Mutations in a minibinder directed at an actinomycete short-chain dehydrogenase

This site on a short-chain dehydrogenase from Actinomycetes posed a mixed chemical problem. It combined a β-strand with backbone groups available for hydrogen bonding, helical surfaces rich in small and aliphatic residues, and scattered charges. A binder had to cover the nonpolar surface while accommodating the polar groups. All structures and effects reported here came from a prediction model, and real binding may differ.

Target sequence: MYCAGVGILRPLAELDAADWRRTFDTNVVGAALVTKAALPHLTASNGTVAYLSSISASFTDPWPGLGAYVVSKAALDKLIEAWRAEHGSVGFTRVVVGNCVGGEGASATSLTAEWDQDLAARFYPAWMAKGYVNSDFLDVDEIVRVIANLLENRAGTSIPSITITARSIAASS

Starting binder: SSFNLVLYIRLGDVIFKIVIFSDDDFTAKIFVFDPDGNVYLLLEPFYDDDDGDFLDASLTVVDDDR

Co-folded model of the target and the binder:
Amino acid sequence: MYCAGVGILRPLAELDAADWRRTFDTNVVGAALVTKAALPHLTASNGTVAYLSSISASFTDPWPGLGAYVVSKAALDKLIEAWRAEHGSVGFTRVVVGNCVGGEGASATSLTAEWDQDLAARFYPAWMAKGYVNSDFLDVDEIVRVIANLLENRAGTSIPSITITARSIAASS
Amino acid sequence: SSFNLVLYIRLGDVIFKIVIFSDDDFTAKIFVFDPDGNVYLLLEPFYDDDDGDFLDASLTVVDDDR
């Protein structure tokens, strides 16, 4: 079970248009179109959507090498706000997650195996030096439990955003 | 390649998990998981000749019982 997903690892200067389209088709267009298709049902039931976003787009500075992913998640963050602005009877929650086992880490053999390992070896120390990653990972089951709880909220309650990180991840505060 | 987005949708008392990801030929696929573990795959991916409104396509139930 994956939390926020995994993006293309490549310097911005080396991305091609297909890389950008694939990233945005998943994280932005897919989110928009799924929400659109669900909207009549969401409106009828005063339902809620919770979208998994990343600390790399809103909590930390952009992570070198994940720029396309970071930009797509920032666009997703704004899309969530736009949906909320247009449909006050529906809940639209941004769930910002840090590094977790089962999302970014536990599926490393399946999700990060396609990364250029030379690039990963170059960027990982930079991420460590900035405090973006460390040995403390979130538990996927804990994140799912939080999401299940927020989705049980009464129709009159809005939770626009929550941020879940390991306690050792330092924000710029 | 496994580029994905996860979102959860509550409709009434039912929570659906939706996974959106791009496969190796850059075709985005949308999988919908209901609470009983049934998996649904949308037949038309993100872009088609009908102005990219692919979520008007019928859901097809994918039986994942093994």

The first strand of the 66-residue binder paired with target T48, A50 and L52 through the backbones of R10, Y8 and V6. Its other strands lay against the helix running through target R22 to L42. Each mutant was compared with the parent sequence, meaning the best design up to that point. Residues belong to the binder unless marked as the target's.

Mutant 1. L7F+L55A changed a first-strand leucine that contacted target Y51 and a fifth-strand leucine that contacted target L33. The predicted effect was neutral, and the parent sequence was kept. F7 reached target A31, V34 and V49 as well as Y51, whereas A55 lost its hold on the target. Wider nonpolar contact at one position may have offset the loss at the other.

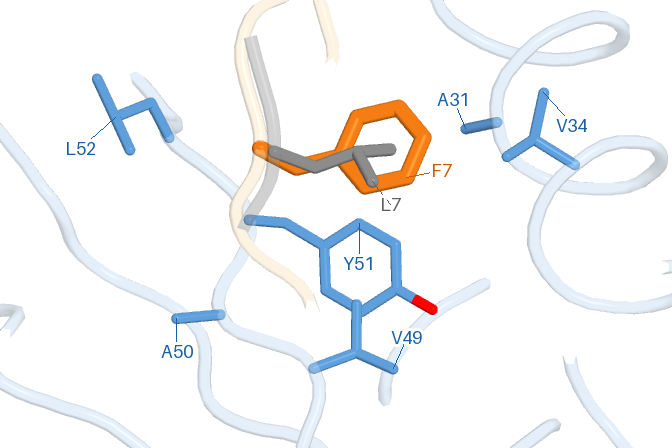
L7F among target A31, V34, V49 and Y51, with the old side chain gray, the new one orange and target residues blue. Here and below, any dashes link polar atoms that lie close in one sampled model; the text counts only contacts that most of the models share.

Mutant 2. In K17R+D24A, the second-strand lysine had only grazed target M1, and the loop aspartate had no consistent partner. The mutant was level with the parent sequence by the score and was not retained. R17 brushed target Y2 and A24 brushed target R22, so both positions apparently remained too peripheral to matter much.

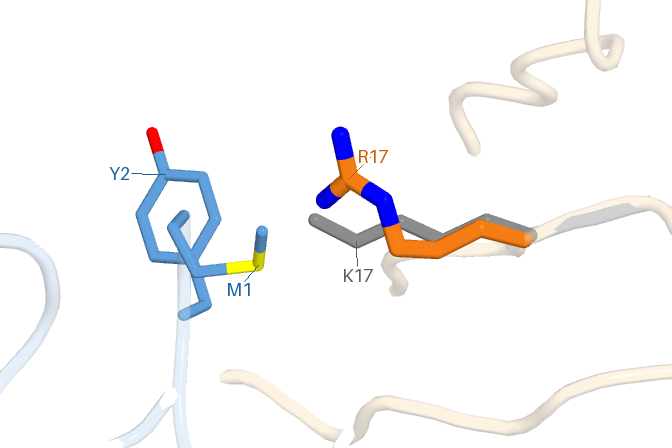
K17R beside target M1 and Y2.

Mutant 3. F46K+L55V replaced a fourth-strand phenylalanine lying on target G30 and the leucine on target L33. The pair was computed to make little difference and was set aside. Neither new residue kept a stable contact, although Y47 gained one with target V29. The original contacts therefore seemed dispensable.

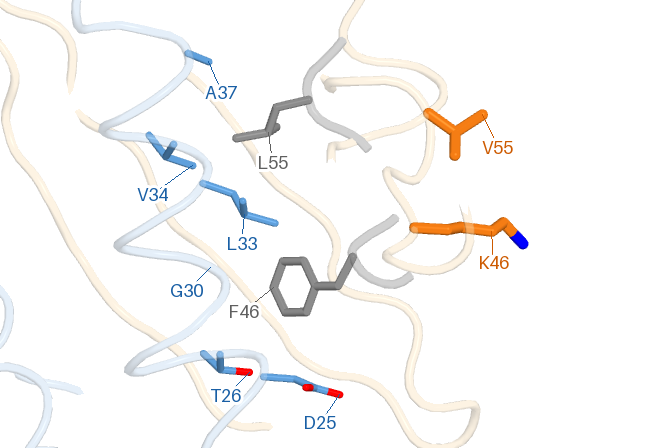
F46K+L55V near target G30, L33 and V34.

Mutant 4. F54Y+L55F altered adjacent loop and strand residues that both rested on target L33. No appreciable change in affinity was expected, and the parent sequence stood. F55 preserved the contact, Y54 did not, and S1 lost its hydrogen bond to target R22. This patch appeared to tolerate a rearrangement of aromatic groups without rewarding it.

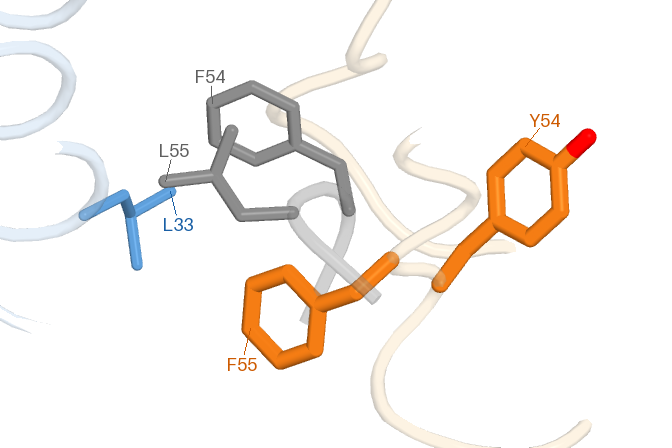
F54Y+L55F at target L33, with the earlier binder superimposed on the new pose.

Mutant 5. Y8R+F54L removed the first-strand tyrosine that contacted target L52 and I147, along with the phenylalanine on target L33. The score did not separate this mutant from the parent sequence, which was kept. R8 maintained the backbone bond to target A50, lay against target I147 and L151, and formed a salt bridge with target E104; L54 disengaged. Arginine's long aliphatic stem probably supplied some of the packing that the ring had provided.

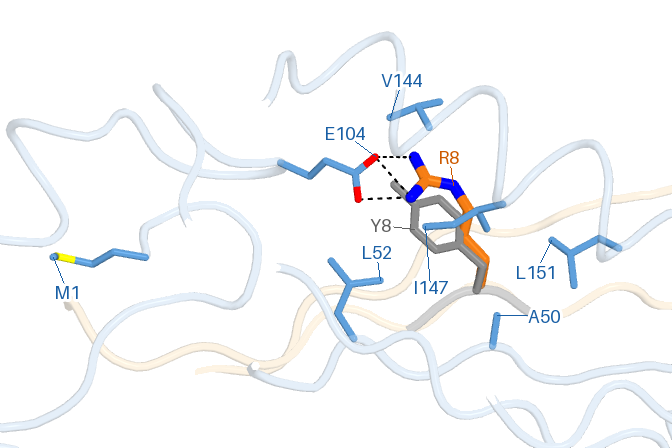
Y8R with target A50, E104, I147 and L151.

Mutant 6. D24R+L55Y reversed the charge of the unengaged loop aspartate and enlarged the leucine on target L33. The predicted effect was negligible, so neither mutation was adopted. R24 made only glancing contact with target R22, and Y55 shifted to target A37. Position 55 had now accepted small and aromatic residues alike, suggesting that little depended on it.

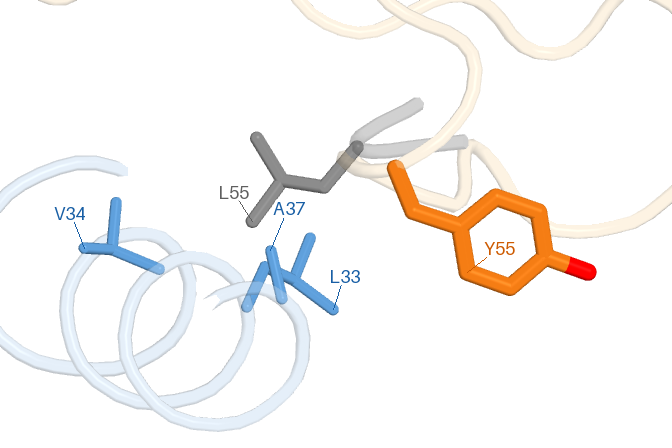
L55Y near target L33, V34 and A37.

Mutant 7. I15V+S22E affected two second-strand residues, an isoleucine against target L151 and a serine against target R22. The mutant was superior by the score and became the parent sequence. V15 kept its contact, and E22 added a salt bridge to target R22. L7 also reached target V49, while S1 and G12 lost hydrogen bonds. Charge pairing was a plausible source of the gain, but neither mutation was tested alone.

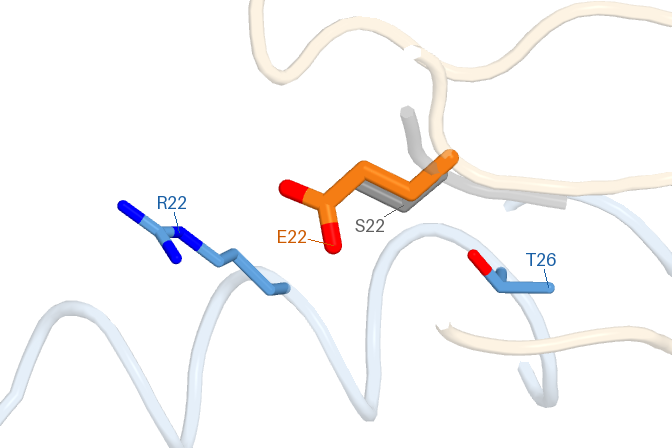
S22E beside target R22 and T26.

Mutant 8. N4Q+G12L lengthened a first-strand asparagine loosely adjoining target G5, T26 and their neighbors, and replaced a loop glycine near target S45. The combination was computed to be unfavorable and was rejected. The model could not place the binder reliably, so no new contacts could be assigned. Glycine permits backbone angles that leucine resists, and the turn after the first strand may have needed them.

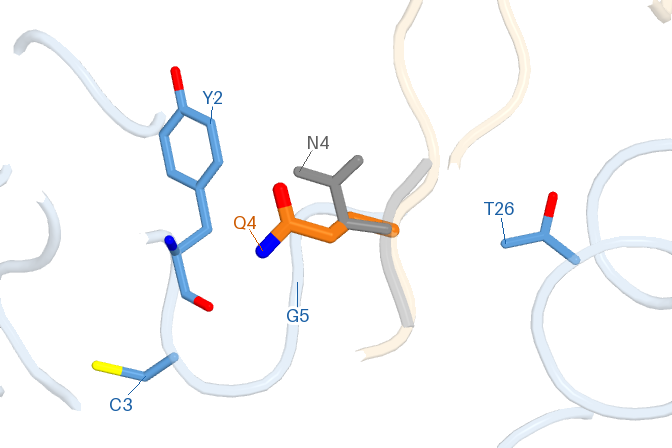
N4Q near target Y2, C3, G5 and T26.

Mutant 9. Y8V+D56S shortened the tyrosine on target L52 and I147 and removed a fifth-strand aspartate at the fringe of target H41. This was expected to reduce affinity greatly, and the parent sequence was retained. The binding mode became uncertain. Although valine suits β-strands, it may have been too short to reach the surface that tyrosine and arginine covered; D56S could also have contributed.

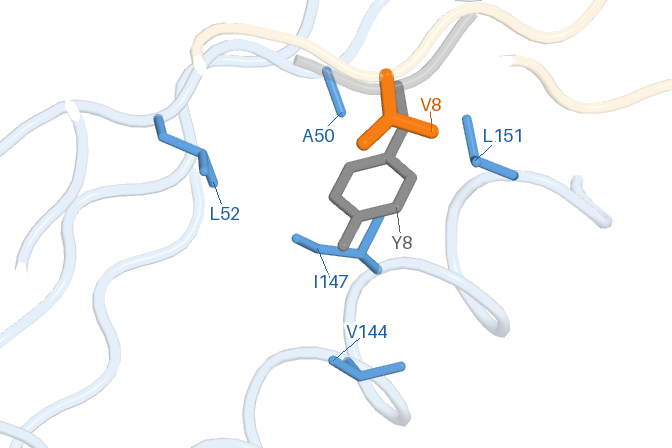
Y8V with target A50, L52, I147 and L151.

Mutant 10. Y8L+E22K replaced the same tyrosine and reversed the charge of the glutamate paired with target R22. The predicted effect was strongly negative, and the mutant was discarded. No dependable arrangement of the complex emerged. Loss of the salt bridge was one candidate cause, but the parallel with mutant 9 suggested that position 8 needed reach as well as hydrophobicity.

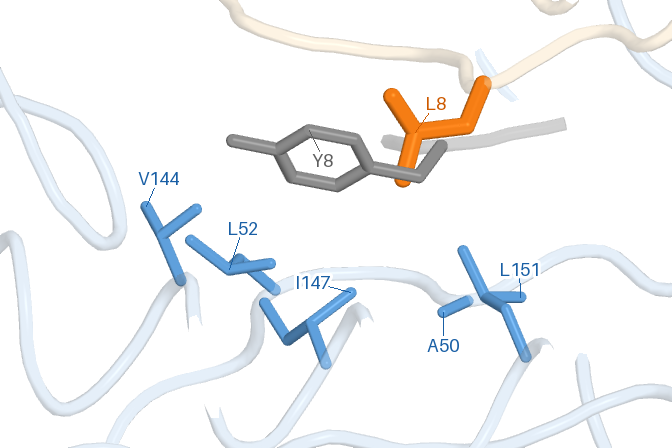
Y8L near target L52, I147 and L151, with the mutant superimposed on the earlier pose.

Mutant 11. L5I+F54W changed a first-strand leucine contacting target N27 and A31 and the phenylalanine then resting on target V34 and A37. The mutant was inferior by the score and was dropped. I5 left target A31 and contacted target T26, N27 and L76, while W54 lay on target L33 and V34. S2 lost a hydrogen bond to target E114. Branching close to the backbone may have fitted position 5 less well, though the bulkier tryptophan could not be excluded.

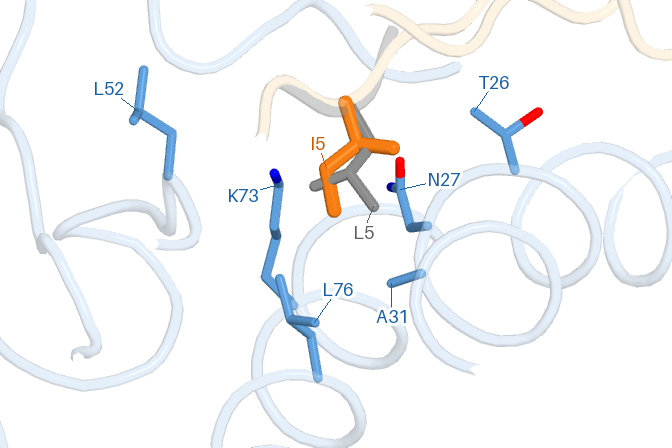
L5I among target T26, N27, A31 and L76.

Mutant 12. N4Q+F26G combined extension of the loosely engaged asparagine with removal of a third-strand ring that lay on target R22. The pair was computed to be highly favorable and was carried forward in the parent sequence. Q4 and G26 themselves made only light contacts. Elsewhere, S1 regained its backbone bond to target E114, Y8 reached target L151, and A28 met target D25. Removing the ring may have let the sheet settle differently, although the two mutations were not separated. The result also pointed to G12L as the likelier liability in mutant 8.

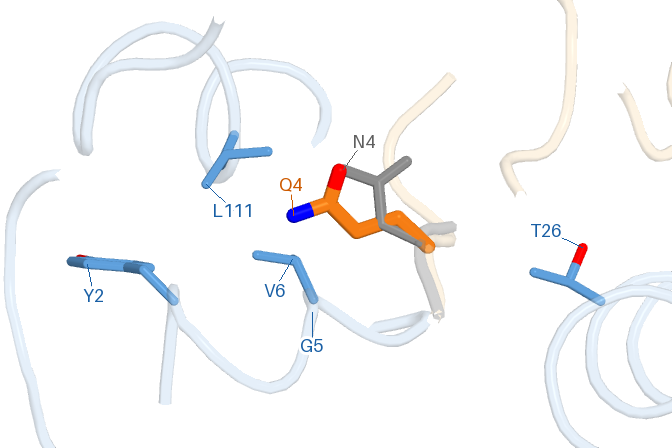
N4Q near target G5, V6, T26 and L111.

Mutant 13. Q4A+E22K shortened the glutamine skimming target G5 and T26 and inverted the charge facing target R22. Predicted affinity was essentially unchanged, and the parent sequence was kept. A4 contacted target T26 and made a backbone hydrogen bond to target K73. K22 formed a salt bridge with target D25. With both charges nearby on the target helix, position 22 could apparently pair with either, which strengthened the case against Y8L in mutant 10.

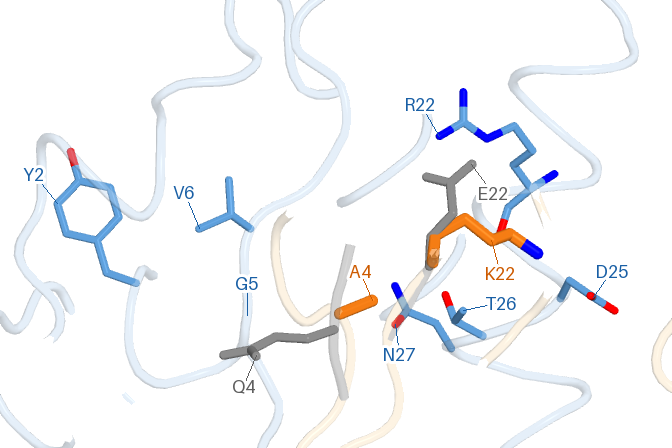
Q4A+E22K with target G5, R22, D25 and T26.

Mutant 14. E22Y+I30F placed rings at the glutamate bridging to target R22 and at a third-strand isoleucine just reaching target V34. By the score the mutant was far inferior, and it was not kept. Y22 lay against target R22 without a salt bridge. F30 covered target G30 and V34, but L43 lost target V34 and A28 lost target D25. The missing charge pair, crowding against the helix, or both may have been responsible.

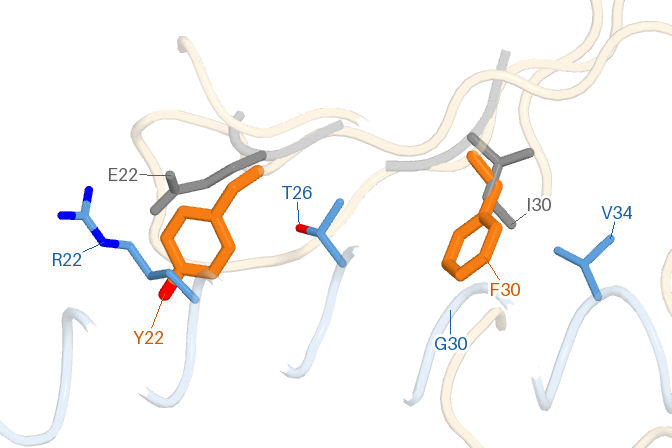
E22Y+I30F against target R22, T26, G30 and V34.

Mutant 15. R10E+L11P altered the end of the first strand. R10 had paired with the target T48 backbone and both contacted and hydrogen-bonded to target L151, while L11 lay on target H41 and L42. A large reduction in affinity was expected, and the mutant was rejected. The complex could not be modelled with confidence. Proline lacks an amide hydrogen and distorts strands, and glutamate cannot donate arginine's side-chain hydrogen bonds, so either could have undermined this anchor.

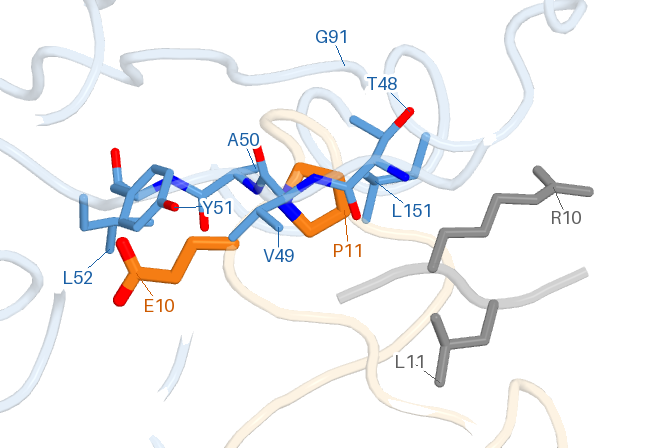
R10E+L11P near target T48, V49 and L151, with the mutant superimposed on the earlier pose.

Mutant 16. I18Y+F21I changed second-strand residues in marginal contact with target V34 and T26, respectively. The predicted effect was markedly negative, leaving the parent sequence in place. Y18 and I30 both engaged target V34, and I21 had no lasting contact. As in mutant 14, a ring arrived at target V34 while the L43 and A28 contacts disappeared. Crowding was again plausible, as was a cost to the binder's own fold from losing F21.

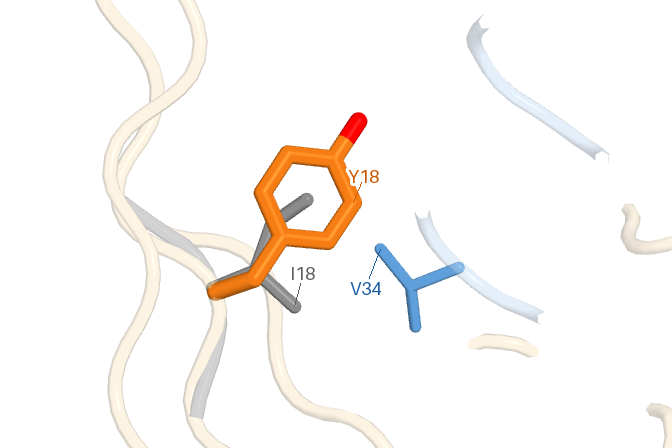
I18Y beside target V34.

Mutant 17. L7S+E22D shortened the leucine on target V49 and Y51 and the glutamate paired with target R22. These mutations were computed to be very unfavorable and were discarded. The binder's position was left unresolved. Since phenylalanine had been tolerated at position 7, a small polar serine probably left nonpolar surface uncovered. Aspartate's shorter reach may have added to the loss.

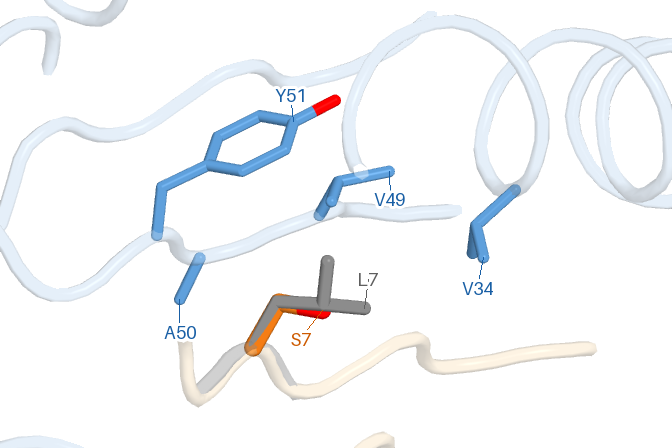
L7S among target V34, V49, A50 and Y51.

Mutant 18. S2M+I20G replaced a loop serine whose backbone bonded to target E114 and a second-strand isoleucine lying across target T26, G30 and V34. The mutant proved much inferior by the score and was not adopted. M2 contacted target V6 and G7 instead, and G20 only skimmed target T26. Glycine probably left a gap against the helix and weakened the strand, though the effect of S2M was not isolated.

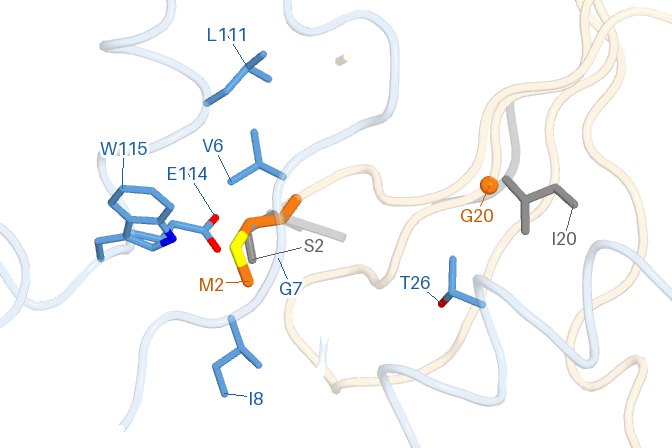
S2M+I20G with target V6, G7, T26 and E114.

Mutant 19. F3Q+I20V changed a loop phenylalanine contacting target G7, I8, R22, T23 and T26, and trimmed the isoleucine on target T26, G30 and V34. The pair was expected to enhance affinity and became the parent sequence. Q3 stayed against target G7, T23 and T26 and added a hydrogen bond to target T23. V20 still covered target T26 and G30. An amide may have suited this threonine-lined patch, while valine, unlike glycine, preserved packing and strand preference.

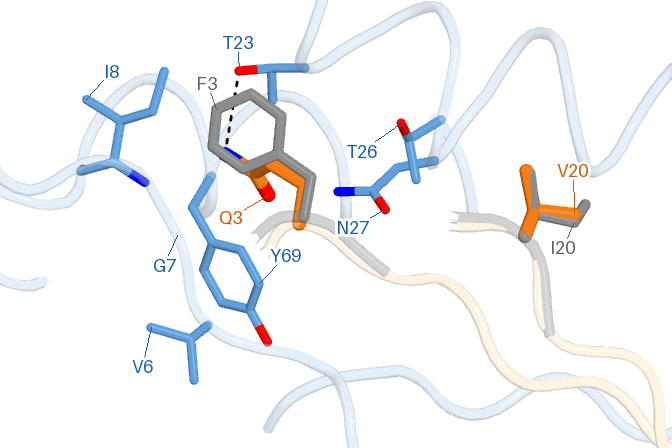
F3Q+I20V with target G7, T23 and T26.

Mutant 19 was the best design overall and was far superior to the starting binder by the score, with a confidently predicted interface. It carried F3Q+N4Q+I15V+I20V+S22E+F26G.

Final binder: SSQQLVLYIRLGDVVFKIVVFEDDDGTAKIFVFDPDGNVYLLLEPFYDDDDGDFLDASLTVVDDDR

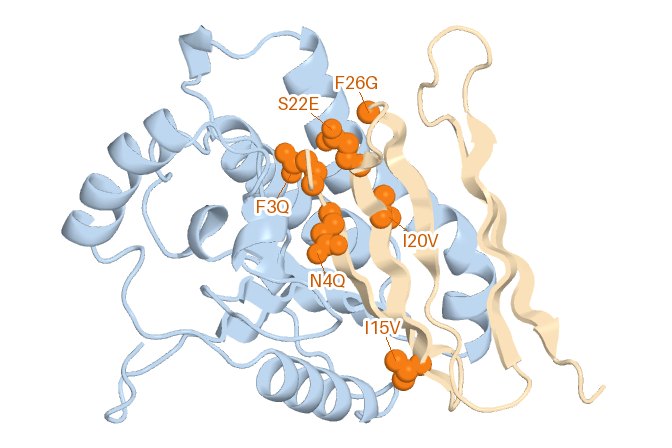
The final complex, with the target pale blue, the binder pale orange and the side chains that differ from the start as orange spheres.

The predictions favored an intact first strand, paired through V6, Y8 and R10 with target L52, A50 and T48. Along it, they favored a substantial hydrophobic residue at position 7 for target V49 and Y51, and a long side chain, tyrosine or arginine, at position 8 for target I147 and L151. L5, R10, L11 and G12 were best left in place. Against the target helix, the preferred designs had a compact branched residue at position 20, a long charged residue at position 22 to pair with target R22 or D25, glutamine at position 3 beside target T23, and glycine at position 26. Positions 24, 46 and 55 appeared permissive.

Mutants that fared poorly carried shorter side chains at positions 7 or 8, proline at 11, leucine at 12, glycine at 20, or rings at 18 or 30 facing target V34. Because every mutation was tested with a partner, these preferences remain inferences from predicted pairs.